The target was a winged helix-turn-helix transcriptional regulator from Bacillota, with this sequence: MLKIKCPVGITQNIIAGKWKLVIIWTLKDGVLRFNELLRALPEIRQGYLTQQLRELERDGLVHREVYREVPPKVEYSLTDMGHKFLKVMDKMFE

Its site comprised a loop from Asp29 to Arg33, neighbouring strands bearing His63, Tyr67, Lys73 and Glu75, and helical residues including Glu36, Asp80 and His83.

The binder was a nanobody, numbered sequentially along its chain, and began as: EVQLVESGGGLVQPGGSLRLSCAASGYTFNGRAMGWYRQAPGKGREFVAAILGADDGKYADSVKGRFTISRDNSKNTVYLQMNSLRAEDTAVYYCAAARRRGSEPEYWGQGTQVTVSS

Backbone model:
């Protein structure tokens, strides 16, 4: 799959997309906090997870919610578009 | 603060239909597993239906084919369409929200009464 012999630039994009796909799949059953995502994905660096989540939020696939408390609680979940994307993923990998 | 308010309950004859609504306020509950539970007199609270994405509904066996759960994120509302109602459907129906599918709900509504009687 990731070794489908694409040009280097395409291979890099597939690898970057891999983490986005994995994050979306990890959120399939509901809300997780940042540290819960990090524990579920032990191979991702914390700064990279932050970057990927920002991009997923910008692209409308992930929702980020901040609760006013001390310390602040931050939660991540799939948007409706994120859930629709997940269903497409599930059908592709059946 | 998250608040869940049910409406649409009432008295209906067997074979009839009702549509329950659950409006959320305080913030959007995108990402929560939204559901309906019911409690008949003298019995424990039981699962009825749940939805996570817009078209990802799951149902208790006793209501499959008769009840349909849906949600409208633009209105921050979850619905339960109840068709072919039976006397054993008589209960207080509660809207609920859970962080994750399969986990205990963290938010509950006050409930709405559904009574199925001749």
């Amino acid at each position: 799959m990731l070794k489908i012999k694409c040009p280097v630039g395409i291979t890099q994009n597939i690898i970057a997309g891999k983490w986005k796909l994995v994050i979306i799949w990890t959120l399939k059953d509901g809300v997780l906090r940042f540290n819960e995502l990090l524990r579920a994905l032990p191979e991702i660096r914390q700064g990279y997870l932050t970057q990927q989540l920002r991009e997923l939020e910008r692209d409308g696939l992930v929702h980020r919610e901040v609760y006013r408390e001390v310390p602040p609680k931050v939660e991540y979940s799939l948007t409706d578009m994120g859930h629709k994307f997940l269903k497409v993923m599930d059908k592709m990998f059946e | 603060e998250v608040q869940l308010v049910e409406s649409g309950g009432g008295l209906v004859q067997p074979g009839g239909s009702l549509r329950l609504s659950c409006a959320a306020s305080g913030y959007t509950f995108n990402g929560r597993a939204m559901g309906w539970y019911r409690q008949a007199p003298g019995k424990g609270r039981e699962f009825v239906a749940a939805i996570l994405g817009a078209d990802d509904g799951k149902y208790a066996d006793s209501v499959k084919g008769r009840f349909t759960i849906s949600r409208d994120n633009s209105k921050n509302t979850v619905y339960l369409q109840m068709n072919s109602l039976r006397a054993e459907d008589t209960a207080v129906y509660y809207c609920a929200a859970a962080r994750r599918r399969g986990s205990e709900p963290e938010y509950w509504g006050q409930g709405t009464q559904v009574t199925v009687s001749s």

All structures and effects on binding described here were computed by prediction, not measured at the bench. Each trial was compared with the template, the best design up to that point.

The first trial combined G31S, R32P and R99T and was predicted to be very harmful. In the template, binder Arg32 formed a salt bridge with target Glu75, while binder Arg99 paired with target Glu36 and hydrogen-bonded to the Val31 backbone. Neither proline nor threonine could supply that positive charge, which may explain why the variant could not be placed reliably.

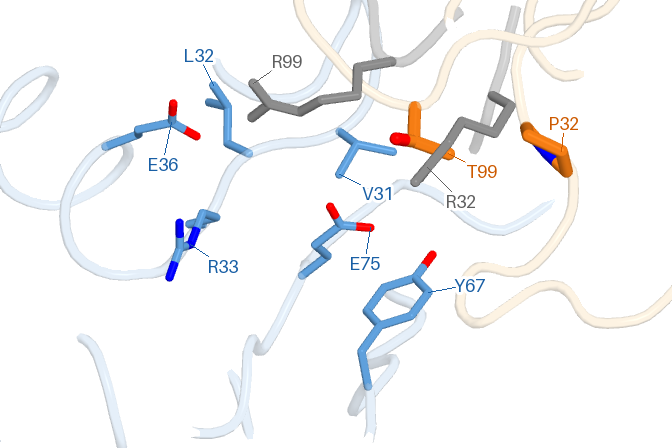
R99T and R32P overlaid on the template pose near target Val31, Glu36 and Glu75, with old side chains gray, new ones orange and target residues blue. Dashes in these pictures mark polar contacts in a single prediction; the text counts only contacts that most of the models share.

L52Y, R99D and R101T together were also predicted to be very harmful, leaving no dependable pose. Binder Leu52 had rested against target Asp29 and His83, and binder Arg101 had formed a salt bridge with that aspartate. Removing arginines while adding a carboxylate probably suited this acidic surface poorly.

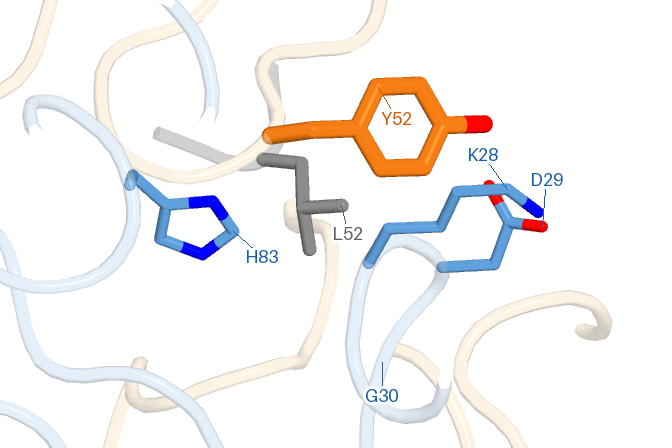
L52Y overlaid on the template pose near target Asp29 and His83.

For A54N, R99I and R101Y, the prediction was again very harmful. Binder Ala54 had no lasting contact to lose, but the other changes removed the charges paired with target Glu36 and Asp29. No clear pose emerged, and the individual effects could not be separated.

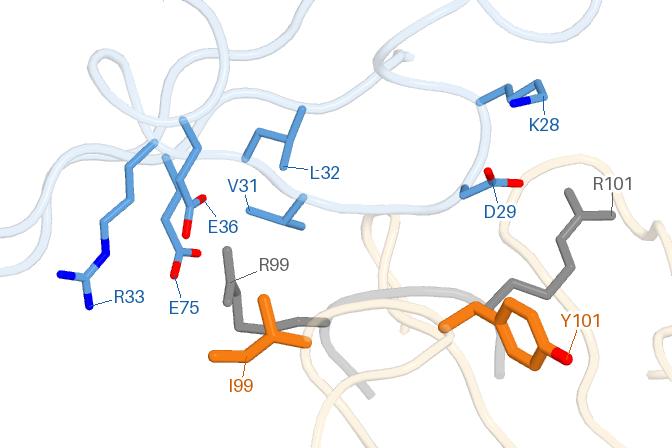
R99I and R101Y beside target Asp29, Val31 and Glu36.

R32Y, made alone in CDR1, was predicted to be helpful. The arginine had hydrogen-bonded to target Tyr67 and paired with Glu75; the tyrosine kept the packing on target Val31 and both packed against and hydrogen-bonded to Glu75. Nearby, binder Tyr27 gained a hydrogen bond to target Lys73, and binder Thr28 gained packing on target Glu65 and a backbone hydrogen bond to Tyr67. The ring apparently let the loop settle better against the strands. This variant became the template.

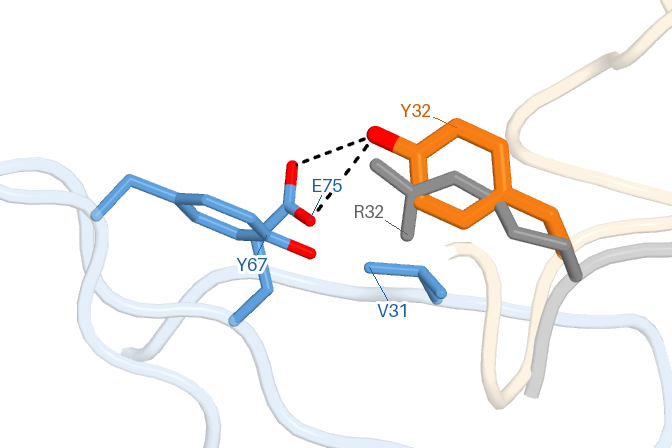
R32Y among target Val31, Tyr67 and Glu75.

The next trial, G53E with R99Y and R100Q, was predicted to be very harmful and gave no reliable complex. In the template, binder Arg99 bridged target Glu36 and Glu75, and binder Arg100 lay along target Asp29, Gly30 and Leu32. Losing both charges and adding a glutamate plausibly weakened the attraction to the site.

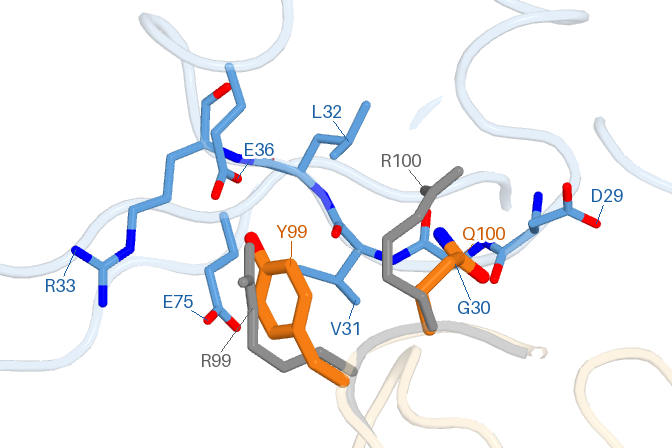
R99Y and R100Q overlaid on the template pose near target Gly30, Glu36 and Glu75.

R99W by itself was predicted to be very harmful. With no convincing pose remaining, this trial isolated the importance of binder Arg99. Although the arginine sat near the like charge of target Arg33, its salt bridges seemed to outweigh that cost. Tryptophan offered no charge, and its rigid bulk may also have fitted badly.

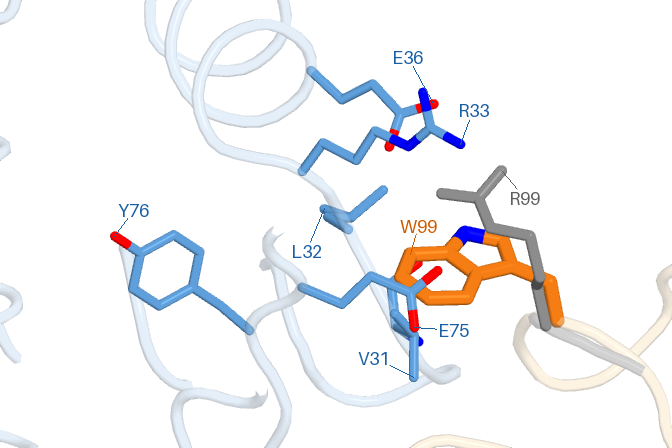
R99W overlaid on the template pose near target Arg33, Glu36 and Glu75.

D55G, R99I and R100K were predicted to be very harmful as a set, and the binder's placement became uncertain. Binder Asp55 had only grazed target Lys87. Lysine preserved the charge at position 100, but the simultaneous loss of binder Arg99 left it unknown whether lysine could serve there.

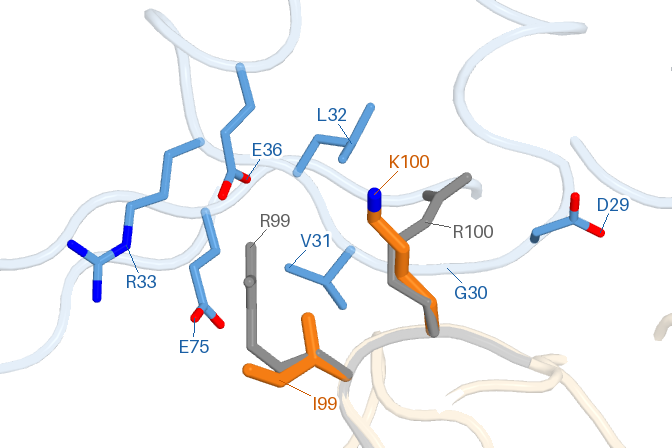
R99I and R100K beside target Gly30, Leu32 and Glu36.

G53Y, in CDR2, was predicted to be harmless, with no clear advantage. Where glycine had scarcely reached target His83, tyrosine packed against His83 and Asp80 and hydrogen-bonded to the latter. Elsewhere, binder Thr28 traded packing on target Glu65 for a hydrogen bond, and binder Arg99 lost its salt bridge to target Glu75. Gains and losses may have cancelled, and the template was retained.

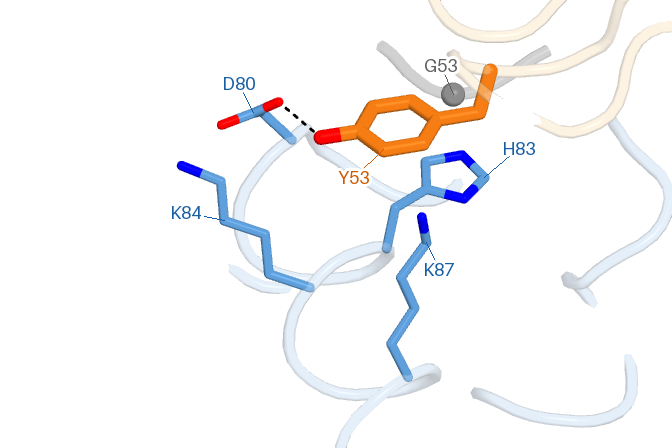
G53Y beside target Asp80 and His83.

Combining T28K, Y32I and R100N was predicted to be very harmful, with no trustworthy pose. Isoleucine could not reproduce the hydrogen bond from binder Tyr32 to target Glu75, and asparagine lacked the reach of binder Arg100 along the target loop. Lysine may also have disturbed the fit of binder position 28 against target Glu65 and Tyr67.

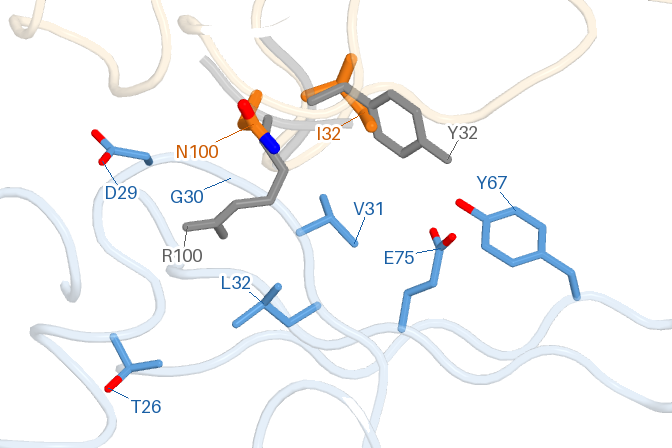
R100N and Y32I near target Gly30, Val31 and Glu75.

A trial of Y27F, G31D and L52R was likewise predicted to be very harmful and left the pose unresolved. Phenylalanine lacked the hydroxyl for bonding to target Lys73. The other changes put larger, charged groups close to target Gly30, where there may have been little room for them.

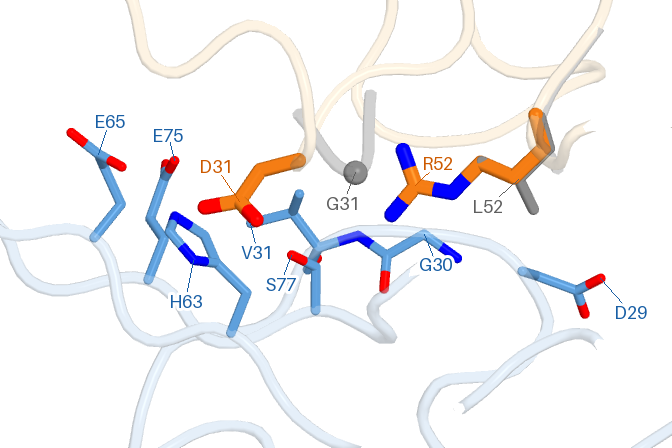
L52R and G31D overlaid on the template pose near target Asp29, Gly30 and Val31.

N30I, G53Y and R101Y together were predicted to be helpful. Binder Asn30 had made only glancing contacts, whereas Ile30 packed against target Asp80, and binder Tyr53 again engaged target Asp80 and His83. Binder Tyr101 gave up the salt bridge to target Asp29 but kept the packing and backbone hydrogen bond. Among other adjustments, binder Thr28 reached target His63, and binder Tyr27 lost its bond to target Lys73. Since G53Y alone had been neutral, the gain seemed to need at least one of its companions. All three were carried into the new template.

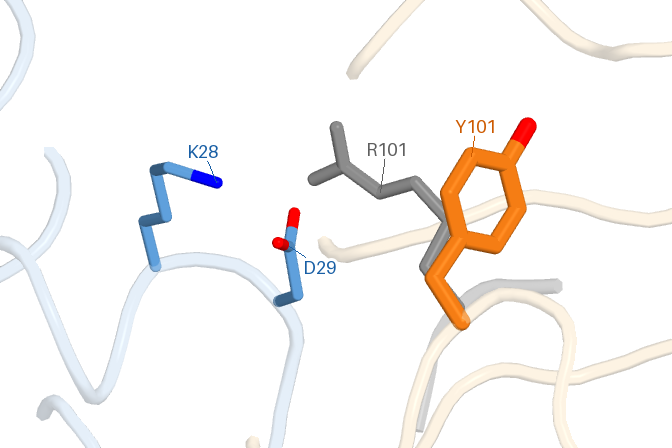
R101Y beside target Lys28 and Asp29.

Y101N was predicted to be harmless, performing about like the template, which was kept. Asparagine lost the packing on target Asp29 but preserved the bond between the backbones, while binder Thr28 gained a hydrogen bond to target His63. Binder position 101 thus appeared to work mainly through its main chain.

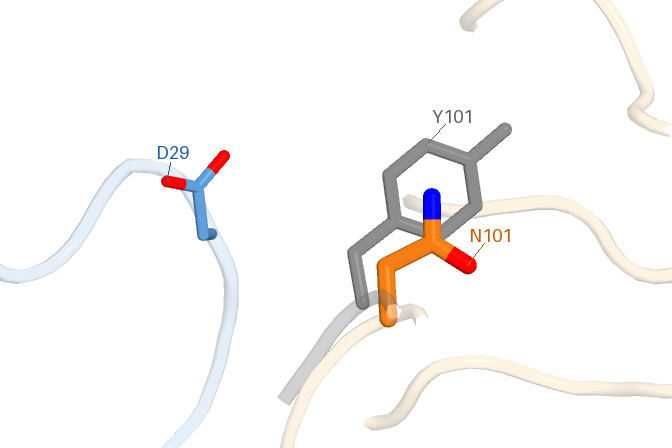
Y101N beside target Asp29.

The prediction for G26K, Y27R and R100G was harmful, and the pose shifted. Binder Arg100 had hydrogen-bonded to the backbones of target Thr26 and Gly30 and packed along the loop, which glycine merely brushed. Binder Lys26 found no stable partner. Binder Arg27 gained a salt bridge to target Glu75 and a hydrogen bond to Tyr67, apparently too little compensation.

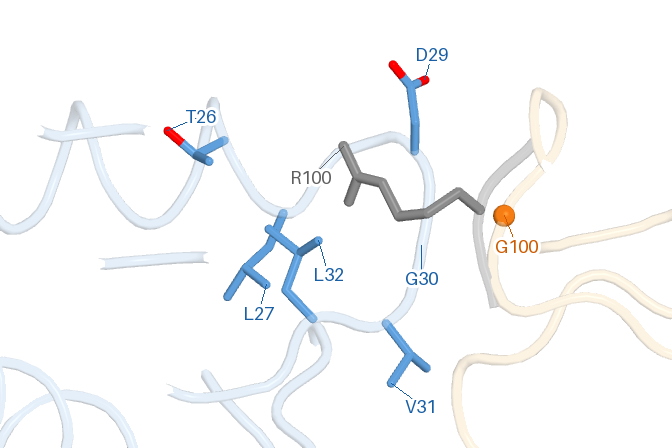
R100G near target Thr26, Asp29, Gly30 and Leu32.

I30G, Y32R and L52N were jointly predicted to be very harmful. Binder Gly30 and Asn52 lost the packing on target Asp80 and Asp29, respectively. Binder Arg32 recovered its salt bridge to target Glu75 but lay near the positive Lys73, and hydrogen bonds from binder Thr28 and Arg100 to target Tyr67 and Gly30 disappeared. Reduced packing and charge repulsion may both have contributed.

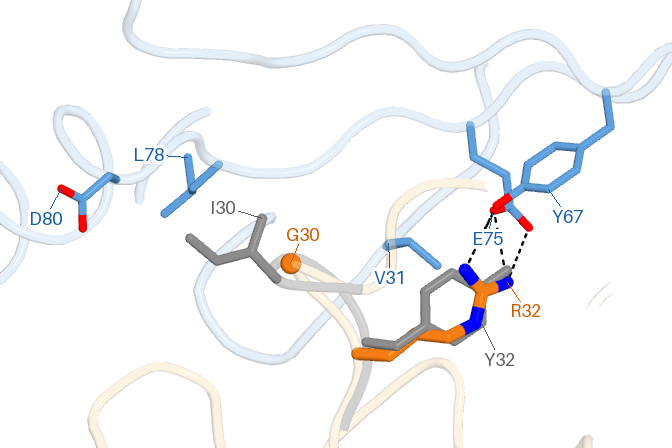
Y32R and I30G near target Val31, Glu75 and Asp80.

With G26Y, Y27I and Y107W, the predicted effect was very harmful. Binder Tyr26, like the glycine, hardly touched target Tyr67, and binder Ile27 lost the packing that tyrosine had made there. Binder Trp107 lost Tyr107's hydrogen bond to target Lys73. Either original tyrosine may have mattered, although these modest losses did not fully explain so large an effect.

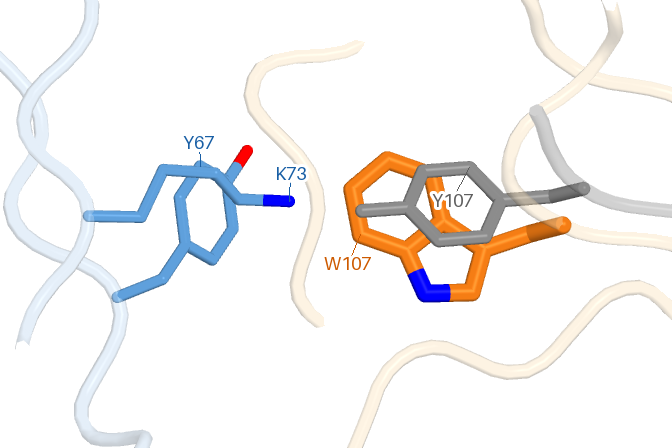
Y107W near target Tyr67 and Lys73.

A33P alone was predicted to be helpful and was taken into the template. Alanine had made no steady contact, and proline only skimmed target Asp29 and Gly30. However, binder Gly31 gained a backbone-to-backbone hydrogen bond with target Val31, and binder Tyr27 regained its bond to target Lys73. Binder Ile30 moved from target Asp80 to His63, taking over from binder Thr28, and binder Tyr53 lost its bond to target Asp80. Because proline restricts backbone rotation, it may have acted indirectly by holding CDR1 in a favourable shape.

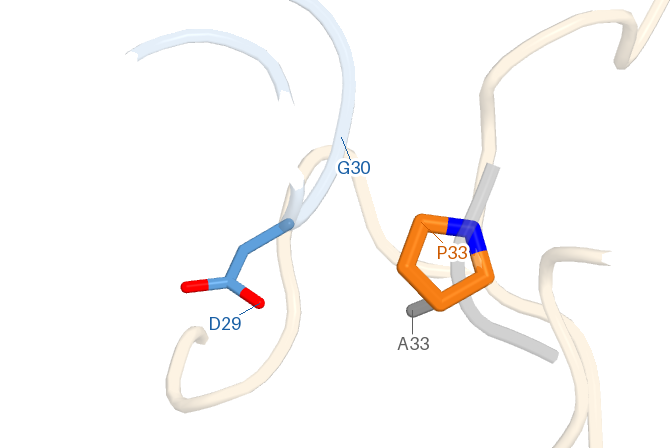
A33P near target Asp29 and Gly30.

The best design overall carried N30I, R32Y, A33P, G53Y and R101Y. Its interface was modelled with confidence, and it was predicted to bind far better than the starting nanobody: EVQLVESGGGLVQPGGSLRLSCAASGYTFIGYPMGWYRQAPGKGREFVAAILYADDGKYADSVKGRFTISRDNSKNTVYLQMNSLRAEDTAVYYCAAARRYGSEPEYWGQGTQVTVSS

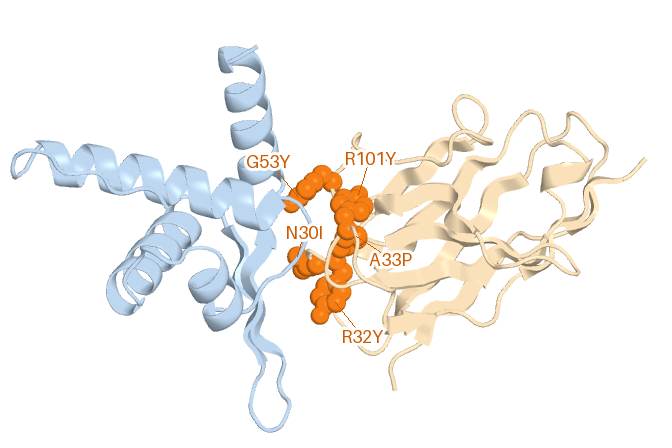
The final complex, with the target pale blue, the binder pale orange and side chains that differ from the start as orange spheres.

The predictions favoured a binder that gripped the backbone of the target loop from Asp29 to Val31 while meeting the surrounding glutamates. The clearest requirement was binder Arg99, paired with target Glu36 and Glu75. Binder Arg100 also seemed to need its long, hydrogen-bonding side chain, though it was never changed alone, whereas position 101 accepted either tyrosine or asparagine.

In CDR1, single changes supported Tyr32, against target Val31 and Glu75, and the adjoining binder Pro33. Less direct evidence favoured tyrosines at binder positions 27, 53 and 107 and hydrophobic side chains at 30 and 52. The changes to avoid, by these predictions, were replacing binder Arg99 or Arg100, stripping away the flanking packing and, more tentatively, crowding new charges against the target loop.